Antibody substitutions against a DUF6950 protein

The surface covered by this antibody Fv combines helices, strands and loops, with hydrophobic side chains set among charged ones. It belongs to a DUF6950 domain-containing protein from Limimaricola cinnabarinus, and the sequence used may be one domain of it. All structures and outcomes here are computed predictions, not measurements.

Target: MAGRLQRGTHDCLTAACATSLALWGRDPLAGGPPRYRTFTAAQRIIRAAGGILAWSRQTFEGAGMRLTDTPGPGDLALIETSRAKGGATYALCIGTGEYAAKATDGLAIVQGEIIGAWAWE

Starting design: VH: EVKLVESGGGLVAPGGSLKLSCAASGFTFNSDGDSWVRQTPEKRLEWVAYIDKDGSDKYYPDTVKGRFTISRDNAKNTLYLQMSSLKSEDTAIYYCIRKINGKKYWGQGTTLTVSS VL: DVLMTQTPLSLPVSLGDQASISCRSSQTFVGDYFIYYLEWYLQKPGQSPKLLIYRASLRFSGVPDRFSGSGSGTDFTLKISRVEAEDLGVYYCFQYYKDNRTFGGGTKLEIK

Numbering runs sequentially along each chain. Binder residues are marked VH or VL, and unmarked residues are the target's. Each mutant is built on the running best and compared with it, beginning with the starting design.

Problem 1. VL Ser57, in CDR-L2, grazes helix residues Leu53 and Arg57. What does VL S57A do?

Solution. The predicted effect is negative, and the mutant has no reliable pose. Alanine lacks the hydroxyl, but such faint contacts do not explain the loss.

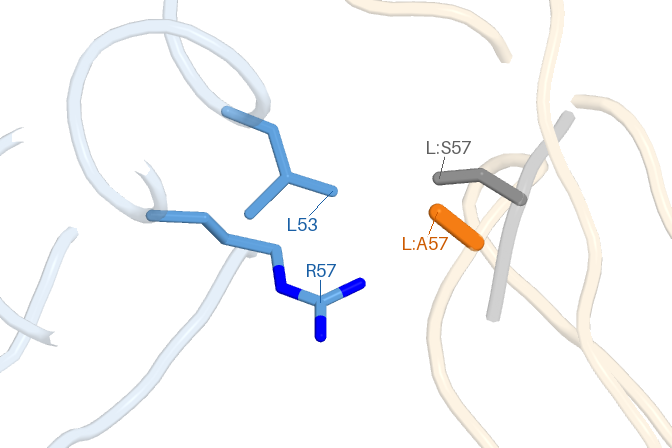
VL S57A near Leu53 and Arg57, with the old side chain gray, the new one orange and target residues blue. Here and below, any dashes link polar atoms that lie close in one sampled model; the text goes by what most predictions agree on, which may be fewer bonds.

Problem 2. VL Phe34, in CDR-L1, rests on helix residues Gln43 and Arg47. VL Ser57 grazes the target, while VH Ile100 and VL Arg101 make no lasting contact. How does VH I100V + VL F34G + VL S57L + VL R101H fare?

Solution. The predicted effect is strongly negative, with no trustworthy pose. Losing the aromatic ring is a plausible cause, though this mutant cannot isolate it.

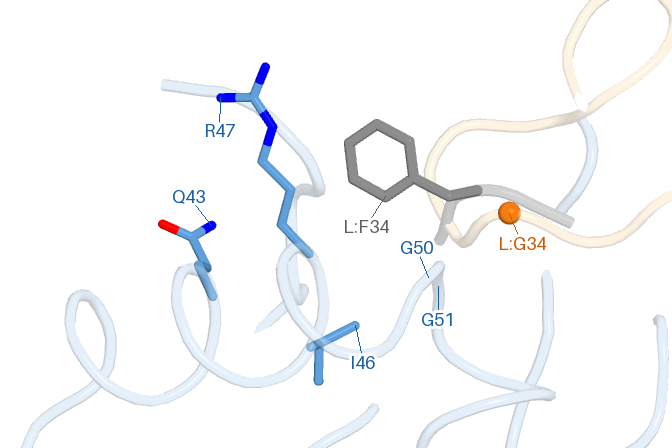
VL F34G with Gln43, Ile46 and Arg47.

Problem 3. Beside VL Phe34, VL Ile35 lies against Ile52 and Ile115. What follows from VL F34G + VL I35V?

Solution. A large negative effect is predicted, and the placement is uncertain. Both substitutions remove hydrophobic bulk, so either could contribute.

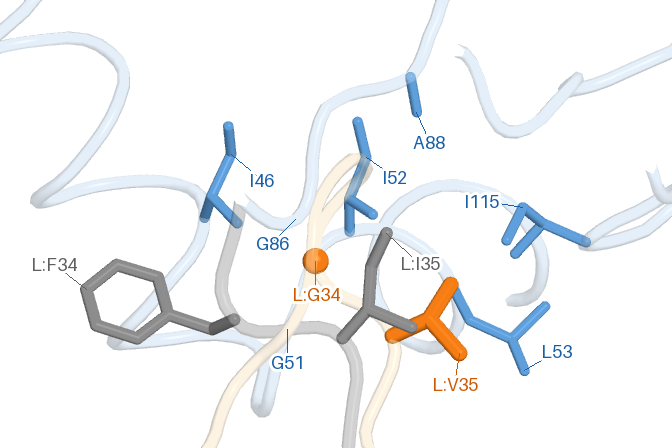
VL F34G + VL I35V laid onto the earlier design's pose, near Ile46, Ile52 and Ile115.

Problem 4. What if VL F34G alone removes the ring from Gln43 and Arg47?

Solution. The predicted effect is again strongly negative, without a dependable pose. This substitution is therefore enough to account for the two preceding losses. Glycine probably both uncovers the helix and loosens the loop.

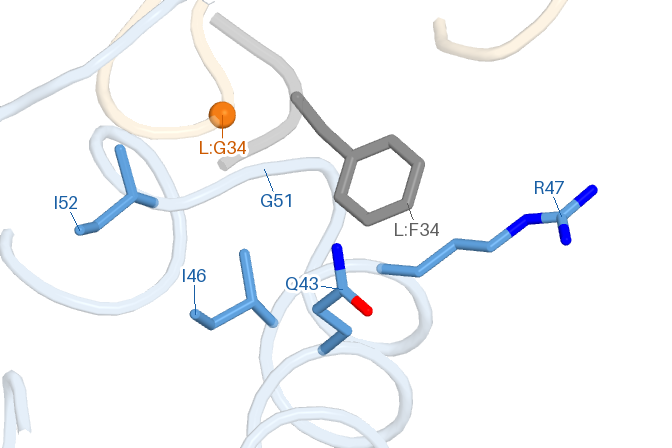
VL F34G laid onto the earlier design's pose, beside Gln43, Ile46 and Arg47.

Problem 5. VL Phe34 touches the positively charged Arg47. How does an acid do there, in VL F34D?

Solution. The predicted effect is heavily negative, and no convincing pose emerges. A salt bridge might seem available, but a short carboxylate apparently cannot replace a broad ring lying on the helix.

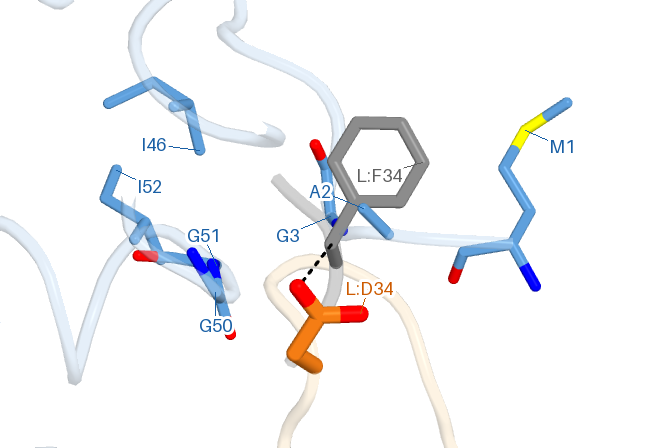
VL F34D near Ile46, Gly50, Gly51 and Ile52.

Problem 6. VL Arg55 forms a salt bridge with Glu113, hydrogen-bonds to the Ile114 backbone and contacts Ile115. VL Tyr36 brushes Gly50 and Gly51, VL Tyr96 brushes Arg83, and VL Phe34 sits on its helix. What comes of VL F34A + VL Y36E + VL R55G + VL Y96M?

Solution. The effect is predicted to be strongly negative, leaving the pose unresolved. Stripping large side chains from CDR-L1 and CDR-L2 probably removes too much packing, though the blame cannot be divided.

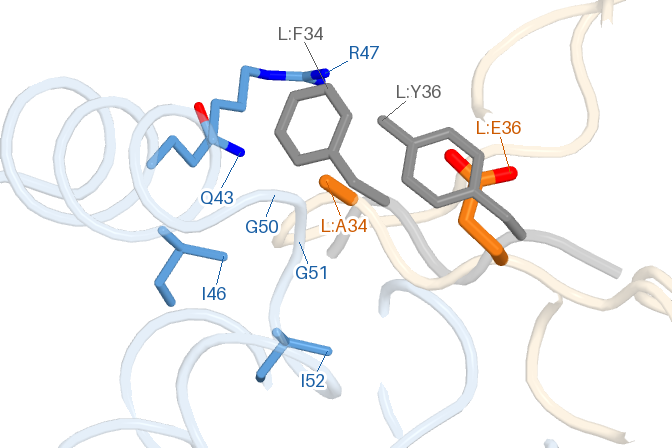
VL F34A + VL Y36E near Gln43, Ile46, Arg47, Gly50 and Gly51.

Problem 7. VL Gly31 lightly touches Lys85 and Gly86. What is the effect of VL G31D?

Solution. It is predicted to be strongly negative, with no settled pose despite the nearby lysine's complementary charge. The loop may need glycine's small size or backbone freedom, but the contacts alone cannot say.

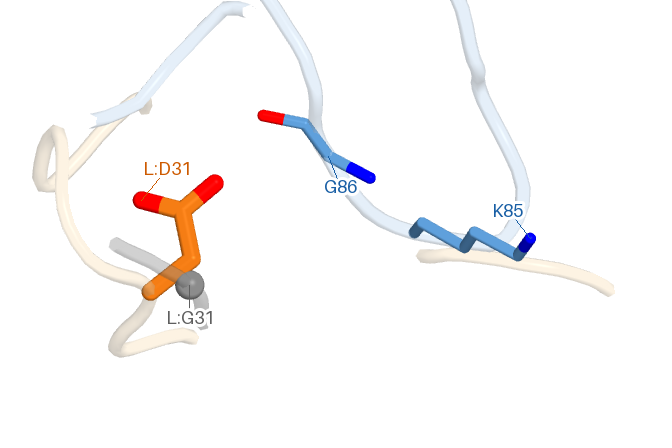
VL G31D beside Lys85 and Gly86.

Problem 8. VL Arg55 engages Glu113, the Ile114 backbone and Ile115. How does VL R55Y compare?

Solution. The predicted effect is positive, and this becomes the running best. VL Tyr55 gives up the salt bridge and the bond to Ile114, but hydrogen-bonds to Glu113 and still lies against Ile115. A ring probably suits that hydrophobic neighbour better than a flexible, charged chain does.

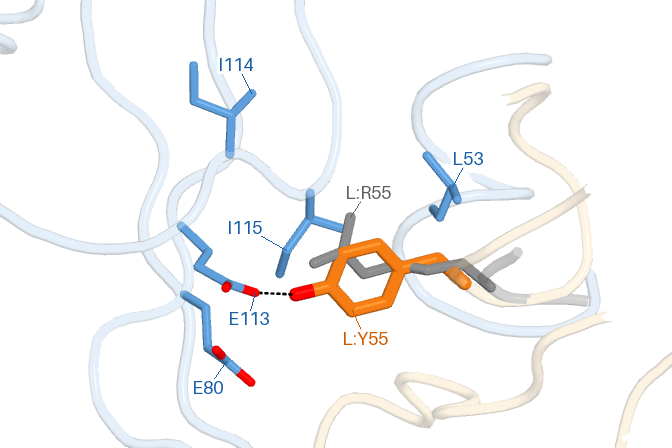
VL R55Y with Leu53, Glu113, Ile114 and Ile115.

Problem 9. VL Tyr33 hydrogen-bonds to Thr9 and the Ile52 backbone, and nestles against both residues and Gly87. VL Phe34 now covers Gln43, Ile46 and Arg47. VH Lys99 pairs with Glu113 near the like-charged Arg83, and VH Tyr50 has no stable contact. What does VH Y50H + VH K99G + VL Y33F + VL F34W do?

Solution. A large negative effect is predicted, with no credible pose. The missing VL Tyr33 hydroxyl, the removed salt bridge and the bulkier tryptophan are all possible causes.

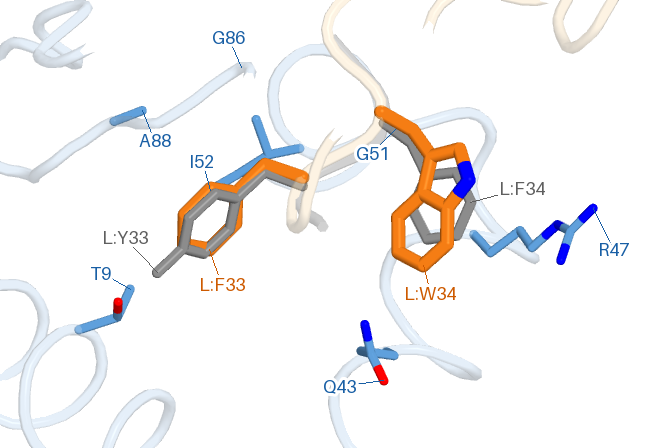
VL Y33F + VL F34W near Thr9, Gln43, Arg47 and Ile52.

Problem 10. VL Tyr37 contacts and hydrogen-bonds to strand residue Glu80. VL Phe34 covers its helix, VL Tyr36 skims Gly50 and Gly51, and VH Asp32 has no regular partner. How does VH D32T + VL F34H + VL Y36H + VL Y37Q perform?

Solution. The predicted effect is negative. VL Gln37 keeps the Glu80 bond, VL His36 skims Gly50, and VH Thr32 just reaches Glu113. VL Tyr55 gains a bond to Glu80, but VL His34 holds only Arg47. Reduced cover of Gln43 and Ile46 by this smaller, more polar ring may outweigh the gains.

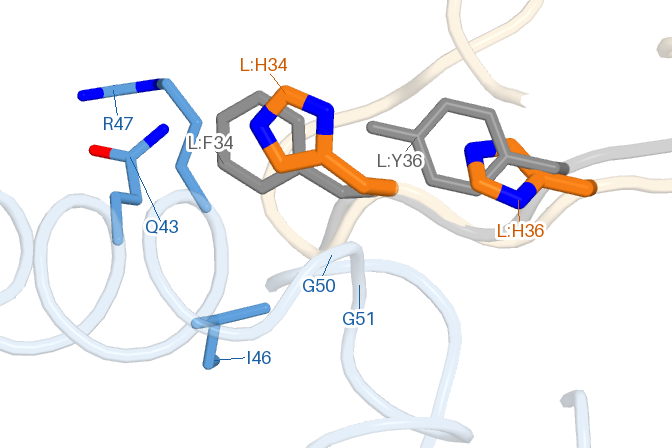
VL F34H + VL Y36H near Gln43, Ile46, Arg47 and Gly50.

Problem 11. VH Tyr50 has no consistent contact, while VL Phe34 spans Gln43, Ile46 and Arg47. What happens with VH Y50Q + VL F34Q?

Solution. Here the predicted effect is strongly negative. VH Gln50 finds no partner, and VL Gln34 retains only Arg47, although VL Tyr96 now leans on Arg83. Lost packing on Ile46 and Gln43 again seems likely to matter, though the VH substitution may contribute.

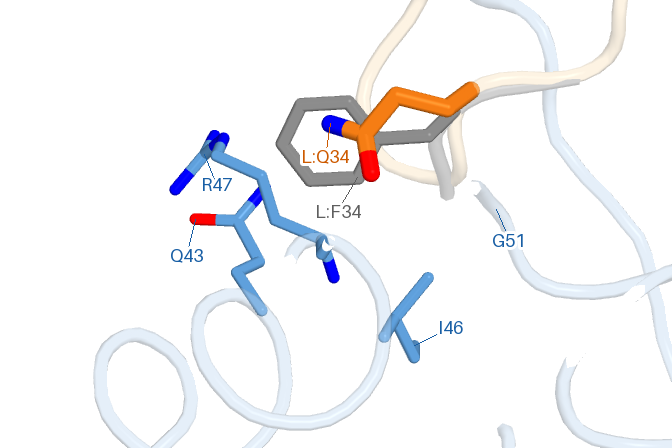
VL F34Q with Gln43, Ile46 and Arg47.

Problem 12. VH Phe29 makes no lasting contact, and VL Ser57 grazes Leu53 and Arg57. What does VH F29Y + VL S57L bring?

Solution. The predicted effect is positive, and both substitutions join the running best. VL Leu57 settles against Leu53 and Ala54, while VH Tyr29 stays out of steady contact. Leucine, which reaches farther than alanine onto this hydrophobic patch, is the likelier contributor, although it is not tested alone. In mutant 2, VL F34G could have masked any benefit.

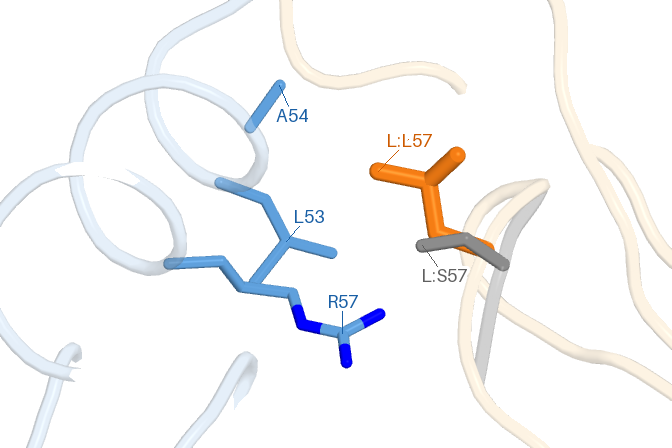
VL S57L with Leu53, Ala54 and Arg57.

Problem 13. VL Tyr37 bonds to Glu80 and touches Arg83, VL Leu57 meets Leu53 and Ala54, VL Ser61 brushes Asp69, and VL Phe34 remains on its helix. How does VL F34Y + VL Y37F + VL L57V + VL S61N fare?

Solution. Conservative as these substitutions look, their predicted effect is sharply negative and the pose is unreliable. Phenylalanine cannot keep the Glu80 bond, valine has less reach, and tyrosine adds a hydroxyl at the helix. Any of these might be responsible.

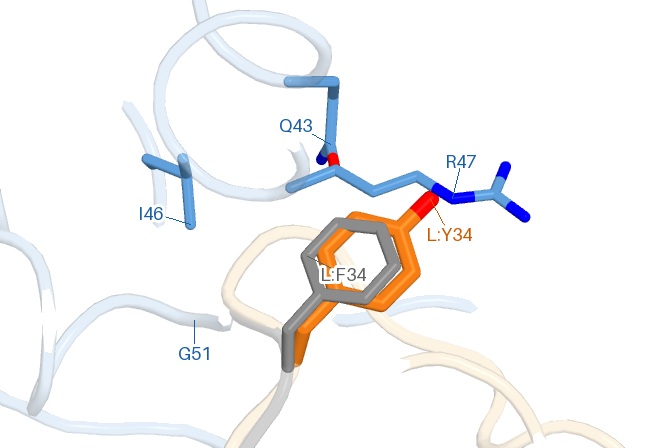
VL F34Y beside Gln43, Ile46 and Arg47.

Problem 14. VL Ile35 fits against Ile52, Gly86 and Ile115, and VH Lys99 pairs with Glu113 near Arg83. VL Tyr97 skims the stretch from Arg83 to Gly86, while VL Lys98 has no stable partner. What results from VH K99R + VL I35V + VL Y97F + VL K98Y?

Solution. The prediction is a large negative effect, with no firm pose. Valine may leave a gap between the target's isoleucines, but VL I35V is never tested alone.

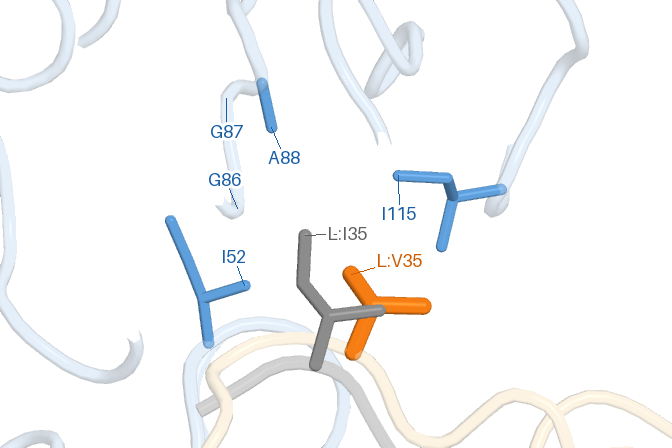
VL I35V among Ile52, Gly86 and Ile115.

Problem 15. VH Lys99 forms its salt bridge with Glu113, and both it and VL Arg101 lie near the like-charged Arg83. VH Asp32 and VH Lys104 lack steady contacts. What does VH D32H + VH K99R + VH K104S + VL R101H do?

Solution. The predicted effect is positive, making this the running best. VH His32 rests on Glu113, which VH Arg99 only grazes, and neither VH Ser104 nor VL His101 makes steady contact. In CDR-H3, VH Asn101 now touches Ile114 and bonds to its backbone, and VH Lys103 forms a salt bridge with Asp69. These contacts and less repulsion near Arg83 may explain the gain, but no single substitution can be credited.

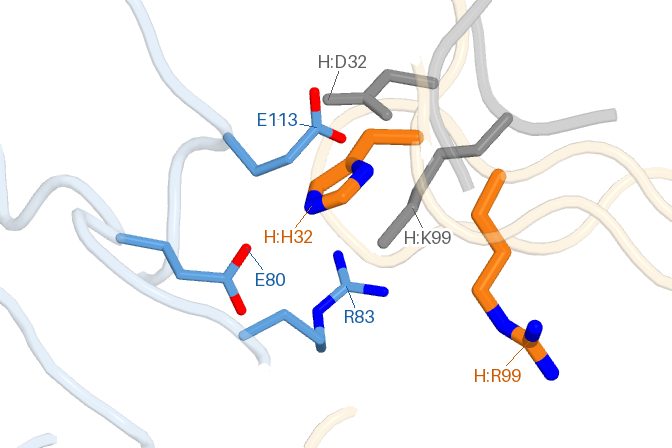
VH D32H + VH K99R near Glu80, Arg83 and Glu113, with the old binder laid onto the new pose.

Mutant 15 is the overall best. It carries VH F29Y + VH D32H + VH K99R + VH K104S + VL R55Y + VL S57L + VL R101H, and its confidently modelled interface is predicted to be far better than the starting one.

Final design: VH: EVKLVESGGGLVAPGGSLKLSCAASGFTYNSHGDSWVRQTPEKRLEWVAYIDKDGSDKYYPDTVKGRFTISRDNAKNTLYLQMSSLKSEDTAIYYCIRRINGKSYWGQGTTLTVSS VL: DVLMTQTPLSLPVSLGDQASISCRSSQTFVGDYFIYYLEWYLQKPGQSPKLLIYYALLRFSGVPDRFSGSGSGTDFTLKISRVEAEDLGVYYCFQYYKDNHTFGGGTKLEIK

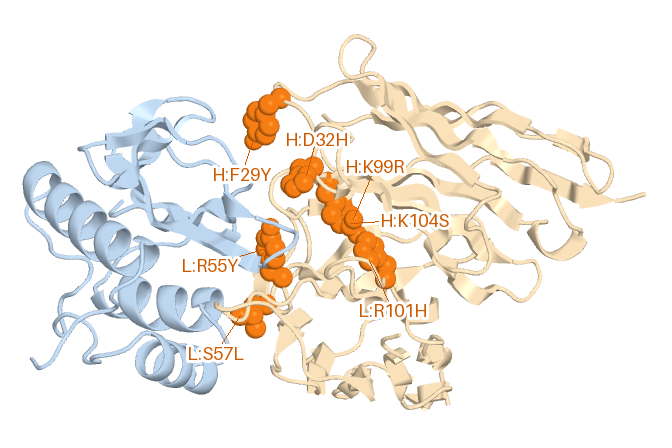
The final complex, with the target pale blue, the binder pale orange and side chains that differ from the start as orange spheres.

The predictions favor an interface anchored by CDR-L1. The firmest preference is for VL Phe34 over Gln43, Ile46 and Arg47, since every mutant replacing it does worse, although only glycine and aspartate are tested alone. Its neighbours are also worth keeping, on less direct evidence: VL Tyr33 bonded to Thr9, VL Ile35 between Ile52 and Ile115, and VL Tyr37 donating a hydrogen bond to Glu80.

In CDR-L2, the models favor hydrophobic cover, with VL Tyr55 on Leu53 and Ile115, VL Leu57 on Leu53 and Ala54, and VL Leu58 on Leu53 and Arg57. VH supplies polar partners for Glu113, the Ile114 backbone, Asp69 and Arg83. The predictions argue against shrinking the packed side chains, placing aspartate at VL 31 or VL 34 merely because a positive charge is near, and, more tentatively, crowding Arg83 with positive charge.